# Varying a minibinder against truncated hemoglobin GlbO

The target is the bacterial group 2 truncated hemoglobin GlbO.

Target sequence: MGEDGPVGTPETFYDAVGGEETFRRIVGRFYEEVAKDEMLRALYPEEDLGPAEDRLRLFLMQYWGGPHTYSEQRGHPRLRMRHAPFVIGPLQRDAWLRCMRIAVDEAGIAEPYRTQLWEYLEMAANSMLNSFV

Starting binder: SLEGLSEEERRKLLLMTLFALNLYIIDYEEFKGDEEYEDYVAEVAGIIEEAKAMIAELEAALSREEVEETERKFLETVEKFGFPVEMAEAFFHV

A model of the two together, with the target as the first chain:
């Protein structure tokens, strides 16, 4: 967390790392790598990754203290059910984190925020498994 | 099988399975009994049983100390960040 000078501190992690612009860089770069990874690309049935990119960006922005746009646009929990037919095992989790590592490392995020973001993303990726072999 | 995995890989898989198991238990408990989500709950129940079976296999393949260390790491991480129920939907597709 950077000091914003004598008046105050950033109100959120989101503000501290540069707000929406930073999350656009992270998620945009991440999906550039997803598009090149045959295993991960198969988990996104749509031809255009744009909607997936928007959803992940909005989610991360909200989680880290930004606008609540994601909550206002999210559908019911049954959306996870649409992903249940896809195999998400350790190989898919590792590929996801490989792509995300590139994106996070290139985003220019200062410590300790970069480490905090990465640790969260690792935990989240681990939580998505539906295949354990 | 676990025979092709190093001890480090087995500990990593245990950690990953713990996160997944607990995510799906939360969903199962939240939606069981709700007719609107009956098919989803049935799929989640299957995933939970597979995760439990994998954990039992890993616990037999690791030392008690290794299992305890992995469980502590799991709990510490959840305490730090909360559990990512909503993020699961954002990772892949709508």
């Amino acid at each position: 967390m950077g000091e914003d000078g004598p008046v105050g501190t950033p109100e959120t992690f989101y503000d501290a790392v540069g707000g929406e612009e930073t999350f656009r860089r992270i998620v945009g770069r991440f999906y550039e790598e997803v598009a090149k990874d045959e295993m991960l690309r198969a988990l996104y049935p749509e031809e255009d990754l744009g909607p997936a990119e928007d959803r992940l960006r909005l989610f991360l922005m909200q989680y880290w203290g930004g606008p609540h746009t994601y909550s206002e646009q999210r559908g019911h929990p049954r959306l996870r059910m649409r992903h249940a037919p896809f195999v998400i095992g350790p190989l898919q989790r590792d590929a996801w984190l490989r792509c995300m590592r590139i994106a996070v490392d290139e985003a220019g995020i200062a410590e300790p925020y970069r480490t905090q973001l990465w640790e969260y993303l690792e935990m989240a990726a681990n939580s998505m498994l539906n295949s354990f072999v | 099988s676990l025979e092709g995995l190093s001890e480090e890989e087995r500990r990593k898989l245990l950690l990953m399975t713990l996160f997944a198991l607990n995510l799906y238990i939360i969903d199962y408990e939240e939606f069981k009994g709700d007719e609107e989500y009956e098919d989803y709950v049935a799929e989640v129940a299957g995933i939970i049983e597979e995760a439990k079976a994998m954990i039992a296999e890993l616990e037999a393949a690791l030392s008690r100390e290794e299992v305890e260390e992995t469980e502590r790491k799991f709990l510490e991480t959840v305490e730090k960040f909360g559990f990512p129920v909503e993020m699961a939907e954002a990772f892949f597709h709508v």

Every structure and outcome here is a computed prediction, not a laboratory measurement.

## 1. Y40R

Binder Tyr40, in helix 2, rests against target Met81. Replacing it with arginine is predicted to diminish binding sharply. The candidate cannot be placed reliably on the target, so its contacts are unknown. An aromatic ring may suit methionine better than a charged group does.

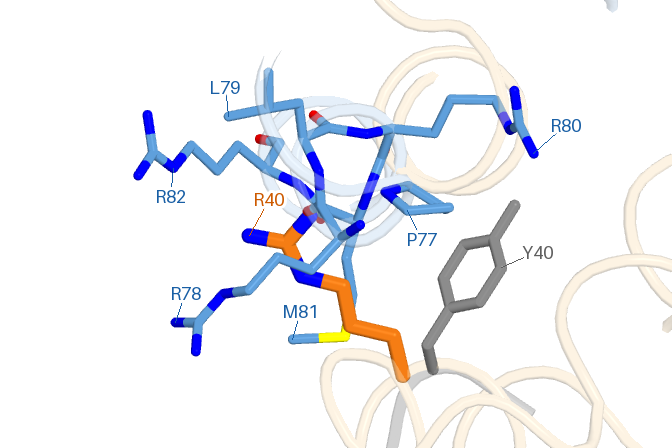
Y40R on the parent's pose near target Met81, with the old side chain gray, the new one orange and target residues blue. Dashes in these pictures mark polar contacts in a single prediction; the text counts only contacts that most of the models share.

## 2. A20V

Valine adds two methyl groups to Ala20 in binder helix 1, which meets target Leu129 and Phe132. Predicted affinity decreases steeply, and no dependable structure emerges. The space is probably too tight for a branched side chain, and valine also favors helices less than alanine.

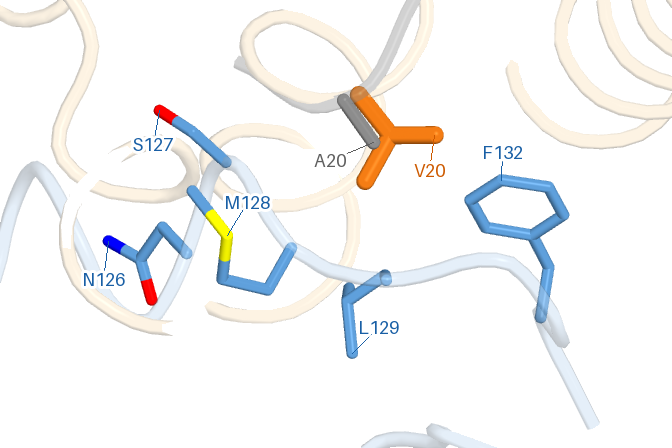
A20V on the parent's pose, beside target Leu129 and Phe132.

## 3. A51L

Binder Ala51 contacts target Phe132 from helix 2. With leucine here, predicted affinity decreases greatly. The new arrangement is uncertain, but alanine plausibly leaves room for the target's ring that leucine would fill.

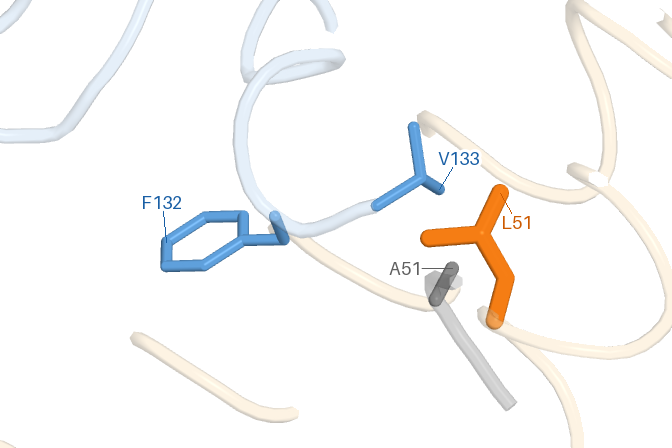
A51L with target Phe132 and Val133.

## 4. F81T

Phe81, in a binder loop, lies against target Glu119, Tyr120 and Met123, while its backbone hydrogen-bonds to target Tyr63. Threonine is predicted to diminish binding severely, leaving the complex poorly defined. A short, polar side chain probably cannot cover the surface that the ring did.

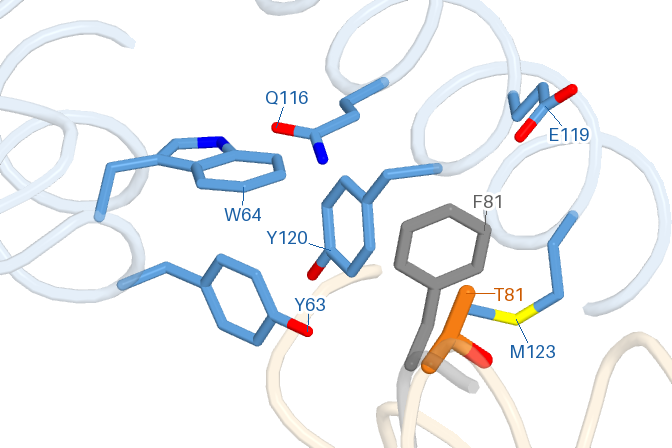
F81T on the parent's pose, among target Tyr63, Glu119, Tyr120 and Met123.

## 5. L13Y/M16Y/T17M/A51F

Binder Leu13 grazes target Pro90 and Phe132, and binder Met16 contacts target Pro90, Arg93, Asn126 and Leu129. The binder's Thr17 and Ala51 both meet that same Phe132. Enlarging all four brings a large decrease in predicted affinity, with no reliable placement. Crowding is likely, as with A51L, though no single mutation can be blamed.

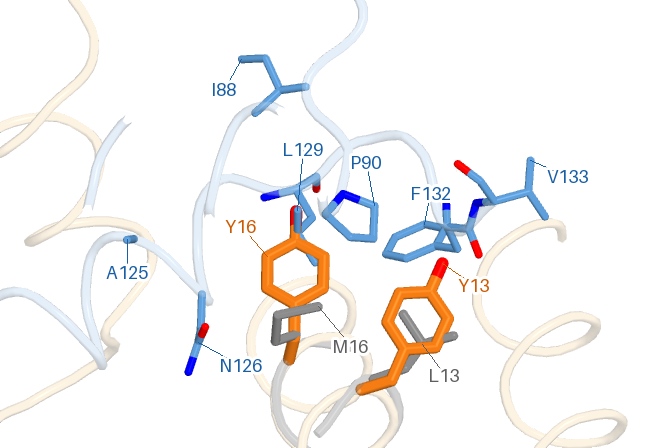
M16Y and L13Y on the parent's pose, near target Pro90, Leu129 and Phe132.

## 6. I47T/E89N/A90S/H93Q

Binder Ile47 touches target Asn130 and Phe132. In binder helix 4, Glu89 forms a salt bridge with target Arg74, and Ala90 sits against target Leu56, Phe59 and Tyr70. Binder His93 skims target Arg55. Together, the mutations are predicted to diminish binding greatly. The geometry is unresolved, but losing a charge pair and making two nonpolar contacts more polar could both contribute.

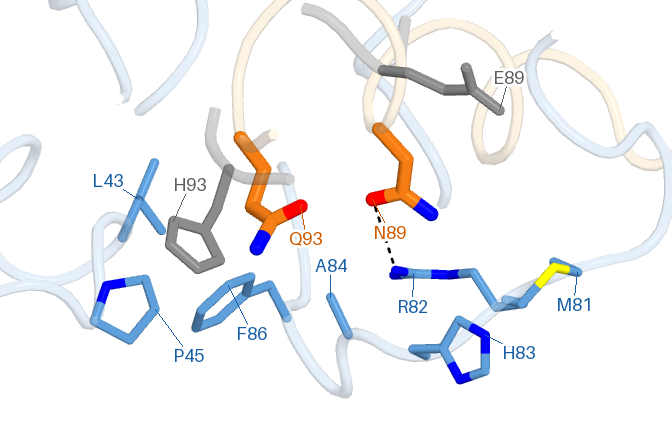
H93Q and E89N with target Leu43, Met81, His83 and Phe86.

## 7. Y37L

Leucine replaces Tyr37, a binder loop residue lying against target Arg78. Predicted affinity is essentially unchanged, and the mutation is not kept. Leu37 only brushes the arginine, while binder Tyr24 gains contact with target Asn130. The ring at position 37 seems dispensable in this parent.

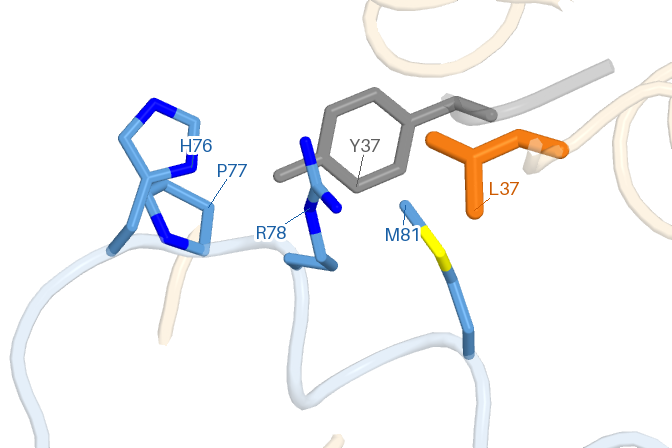
Y37L near target Pro77, Arg78 and Met81.

## 8. H93R

Binder His93, near the chain's end and in faint contact with target Arg55, becomes arginine. Predicted affinity holds steady, so the parent stays. The new side chain reaches target Leu79, His83 and Phe86. Binder Tyr24 also gains packing against target Leu129 and Asn130, and binder Glu89 hydrogen-bonds to target Tyr70. Why these additions bring no benefit is unclear.

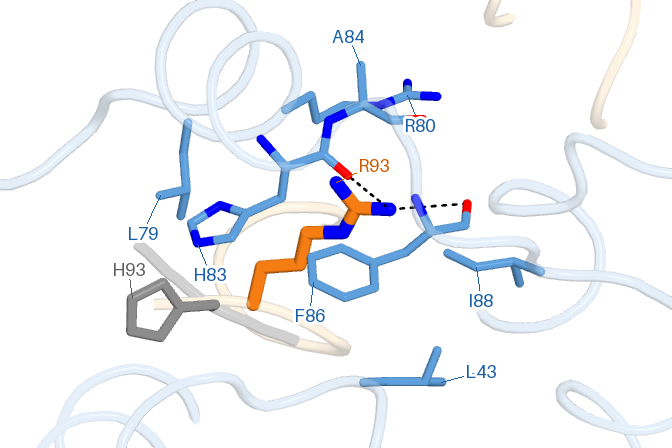
H93R beside target Leu79, His83 and Phe86.

## 9. F19K/F31I/V85Y/A88M

Binder Phe19 covers target Met123, Asn126 and Ser127. Binder Phe31, Val85 and Ala88 lightly touch target Pro77, Arg80 and Met128, respectively. This combination is predicted to diminish binding sharply and yields no trustworthy complex. Trading a well-packed ring for charged lysine is one possible cause, and added bulk in helix 4 is another.

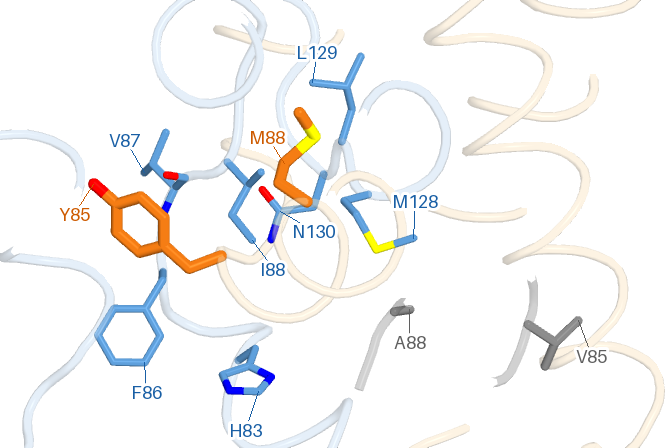
V85Y and A88M on the parent's pose, near target Phe86, Ile88 and Met128.

## 10. K12M/Y40I/A51E/F81M

Binder Lys12 pairs with target Asp94 but lies near the like charge of target Arg93. Binder Tyr40, Ala51 and Phe81 meet target Met81, Phe132 and the Tyr120 region, respectively. Predicted affinity decreases greatly, and the new contacts cannot be assigned. Three of these positions have already proved sensitive alone, so several losses may combine here.

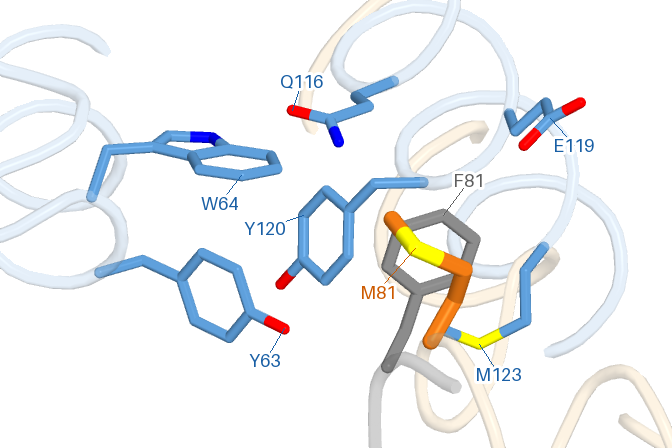
F81M on the parent's pose, among target Tyr63, Tyr120 and Met123.

## 11. Y24Q/A51V/E89Y/F92D

Binder Phe92 nestles among target Leu43, Tyr44, Ile88, Trp96 and Met128. Binder Tyr24 skims target Met128 through Asn130, while binder Ala51 and Glu89 engage target Phe132 and Arg74, respectively. The set is predicted to diminish binding severely, with no settled placement. Putting aspartate in a hydrophobic pocket should be costly, although its effect is not isolated.

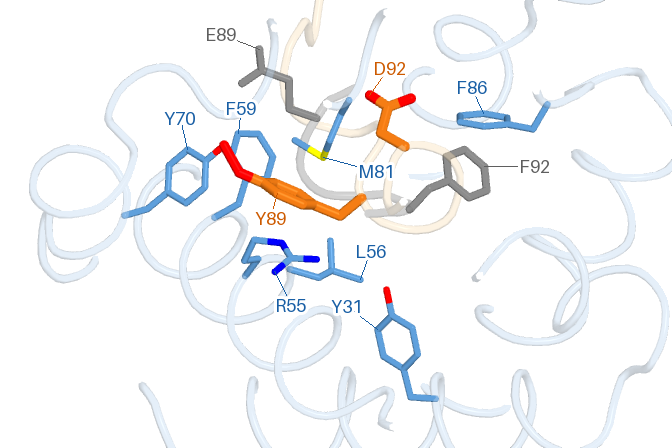
F92D and E89Y with target Arg55, Leu56, Phe59 and Tyr70.

## 12. M16A

Alanine shortens Met16 of binder helix 1, which contacts target Pro90, Arg93, Asn126 and Leu129. Predicted affinity increases, and this candidate becomes the parent.

Ala16 retains only target Asn126, while binder Tyr24 gains contact with target Asn130. Binder Lys12 loses both its salt bridge to target Asp94 and its proximity to target Arg93. Less bulk may let the helix settle more comfortably, which also fits the decrease in the candidate containing M16Y.

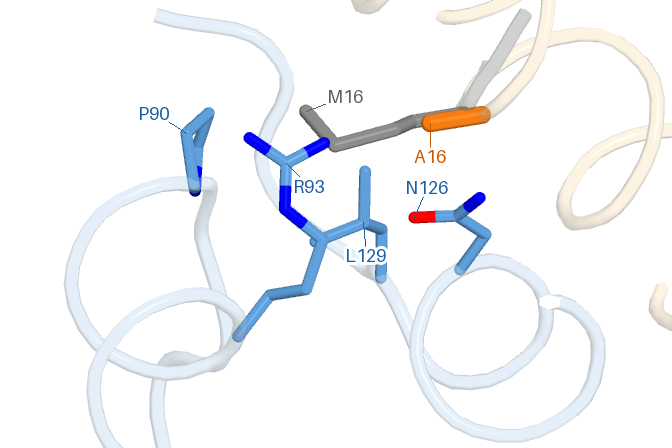
M16A with target Pro90, Arg93, Asn126 and Leu129.

## 13. G82P

Gly82, in the binder loop before helix 4, has only glancing contact with target Met123. Proline here is predicted to boost binding and is carried forward.

The backbone hydrogen bond to target Tyr63 shifts from binder Phe81 to Pro82. Binder Tyr24 gains a hydrogen bond to the backbone of target Met128, binder Glu86 reaches target Tyr70, and binder Pro84 leaves target Ser127. Proline restricts backbone motion, so it may hold the loop in a shape suited to the target.

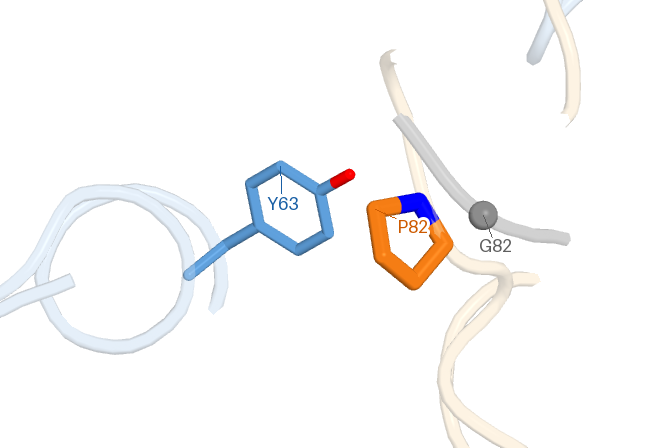
G82P beside target Tyr63.

## 14. L23F/Y24K/E50R/F83P

Binder Leu23 rests on target Ser127 and Met128, and binder Tyr24 hydrogen-bonds to the target backbone at Met128 and Leu129. Binder Glu50 and Phe83 contact target Phe132 and Ser127, respectively. Predicted affinity increases, and all four mutations enter the parent.

Phe23 and Arg50 keep their predecessors' partners, Lys24 bonds to the target backbone at Ser127 and Leu129, and Pro83 just grazes target Met123. Binder Phe19 and Ala20 lose contact with target Ser127. Lysine is a good donor for backbone carbonyls, and another proline may stiffen the loop, but the credit belongs to the set.

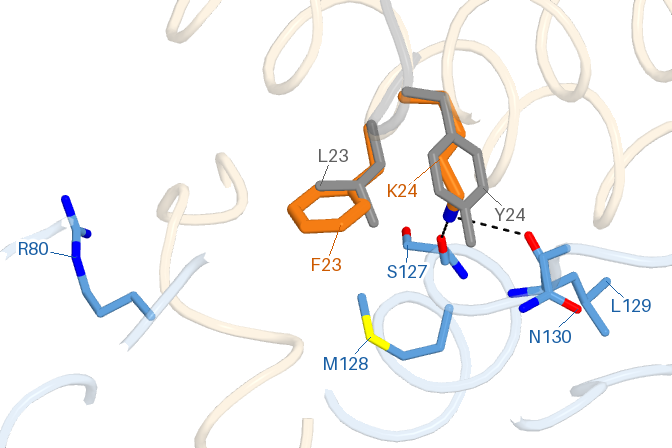
Y24K and L23F near target Ser127, Met128 and Leu129.

## 15. F19R/Y40L/T77Y/A88V

Binder Phe19 and Thr77 share target Met123, while binder Tyr40 and Ala88 touch target Met81 and Met128, respectively. A large decrease in predicted affinity follows, and the complex becomes uncertain. All four mutations alter packing against methionines, which may be the cause. As in candidate 9, a charge at position 19 is suspect but not tested alone.

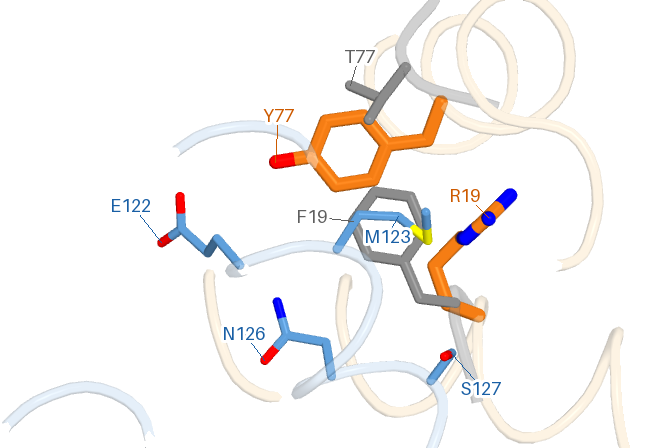
F19R and T77Y with target Met123 and Asn126.

## 16. D27L

Asp27 in binder helix 1 forms a salt bridge with target Arg80 in the starting design but has no stable partner in the current parent. Leucine is predicted to boost binding and is kept.

Leu27 merely brushes target Met81. Elsewhere, binder Phe91 gains packing against target Tyr120 and Met128, while binder Ala88 loses its contact with the latter. The direct contact explains little, so the benefit may come from removing an unpaired charge or stabilizing the helix.

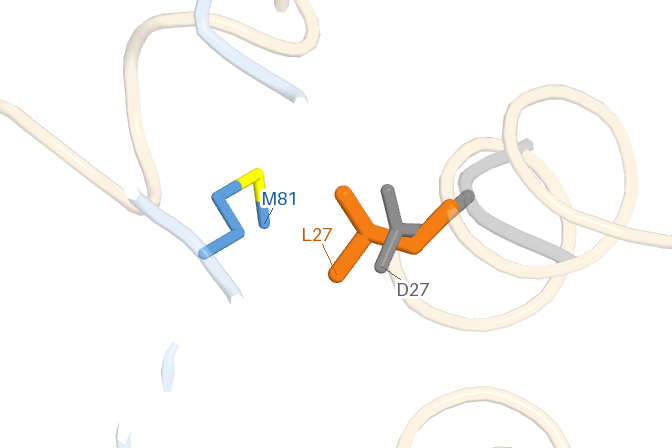
D27L near target Met81.

## 17. D34E

Asp34, in a binder loop, forms a salt bridge with target Arg78. Glutamate, one carbon longer, leaves predicted affinity about level and is not adopted. Glu34 has no lasting target contact, suggesting that this bridge contributes little.

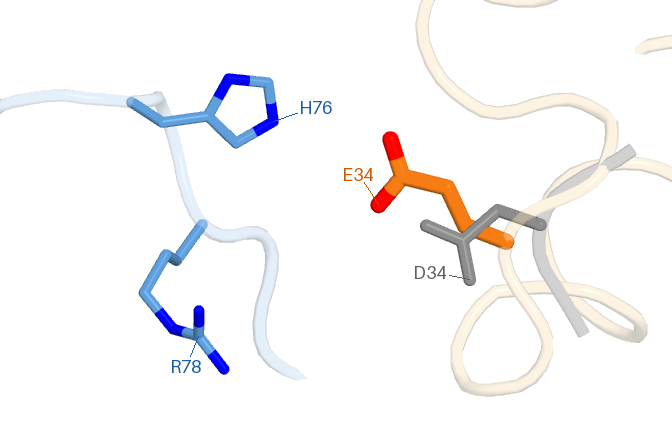
D34E with target His76 and Arg78.

## The resulting design

Candidate 16 is the best overall. It carries M16A/L23F/Y24K/D27L/E50R/G82P/F83P, has a confidently modelled interface, and is predicted to bind far better than the start.

Final sequence: SLEGLSEEERRKLLLATLFALNFKIILYEEFKGDEEYEDYVAEVAGIIERAKAMIAELEAALSREEVEETERKFLETVEKFPPPVEMAEAFFHV

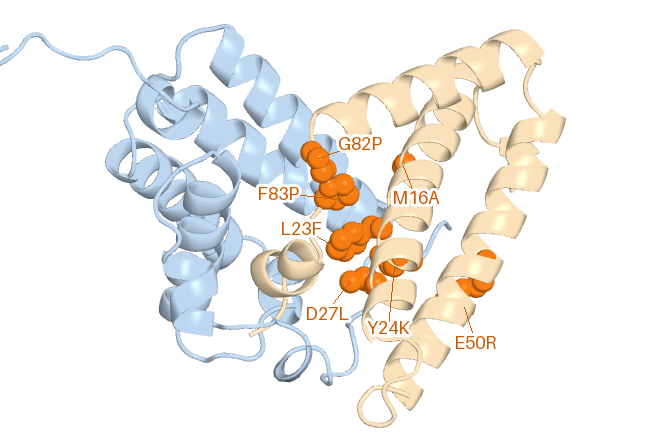
The final complex, with the target pale blue, the binder pale orange and side chains that differ from the start as orange spheres.

## What GlbO wants from a binder

The predictions favor a broad hydrophobic interface. Binder Met87, Phe91 and Phe92 together cover target Phe59, Trp96 and Met128, and binder Phe19 covers target Met123, though none is tested alone. Single mutations support keeping the binder's aromatic Tyr40 against target Met81 and its Phe81 against target Tyr120.

Small side chains matter too. Alanine is favored at binder position 16, beside target Asn126, and at positions 20 and 51, beside target Phe132.

Proline is favored at binder position 82, where the backbone bonds to target Tyr63, and leucine is preferred to an unpaired aspartate at 27. Binder Phe23, Lys24, Arg50 and Pro83 are supported as a group.

The predictions argue against enlarging the binder's alanines beside target Phe132 or replacing its anchoring rings with short polar or charged side chains. Extra contacts alone, like those at binder position 93, need not increase predicted affinity.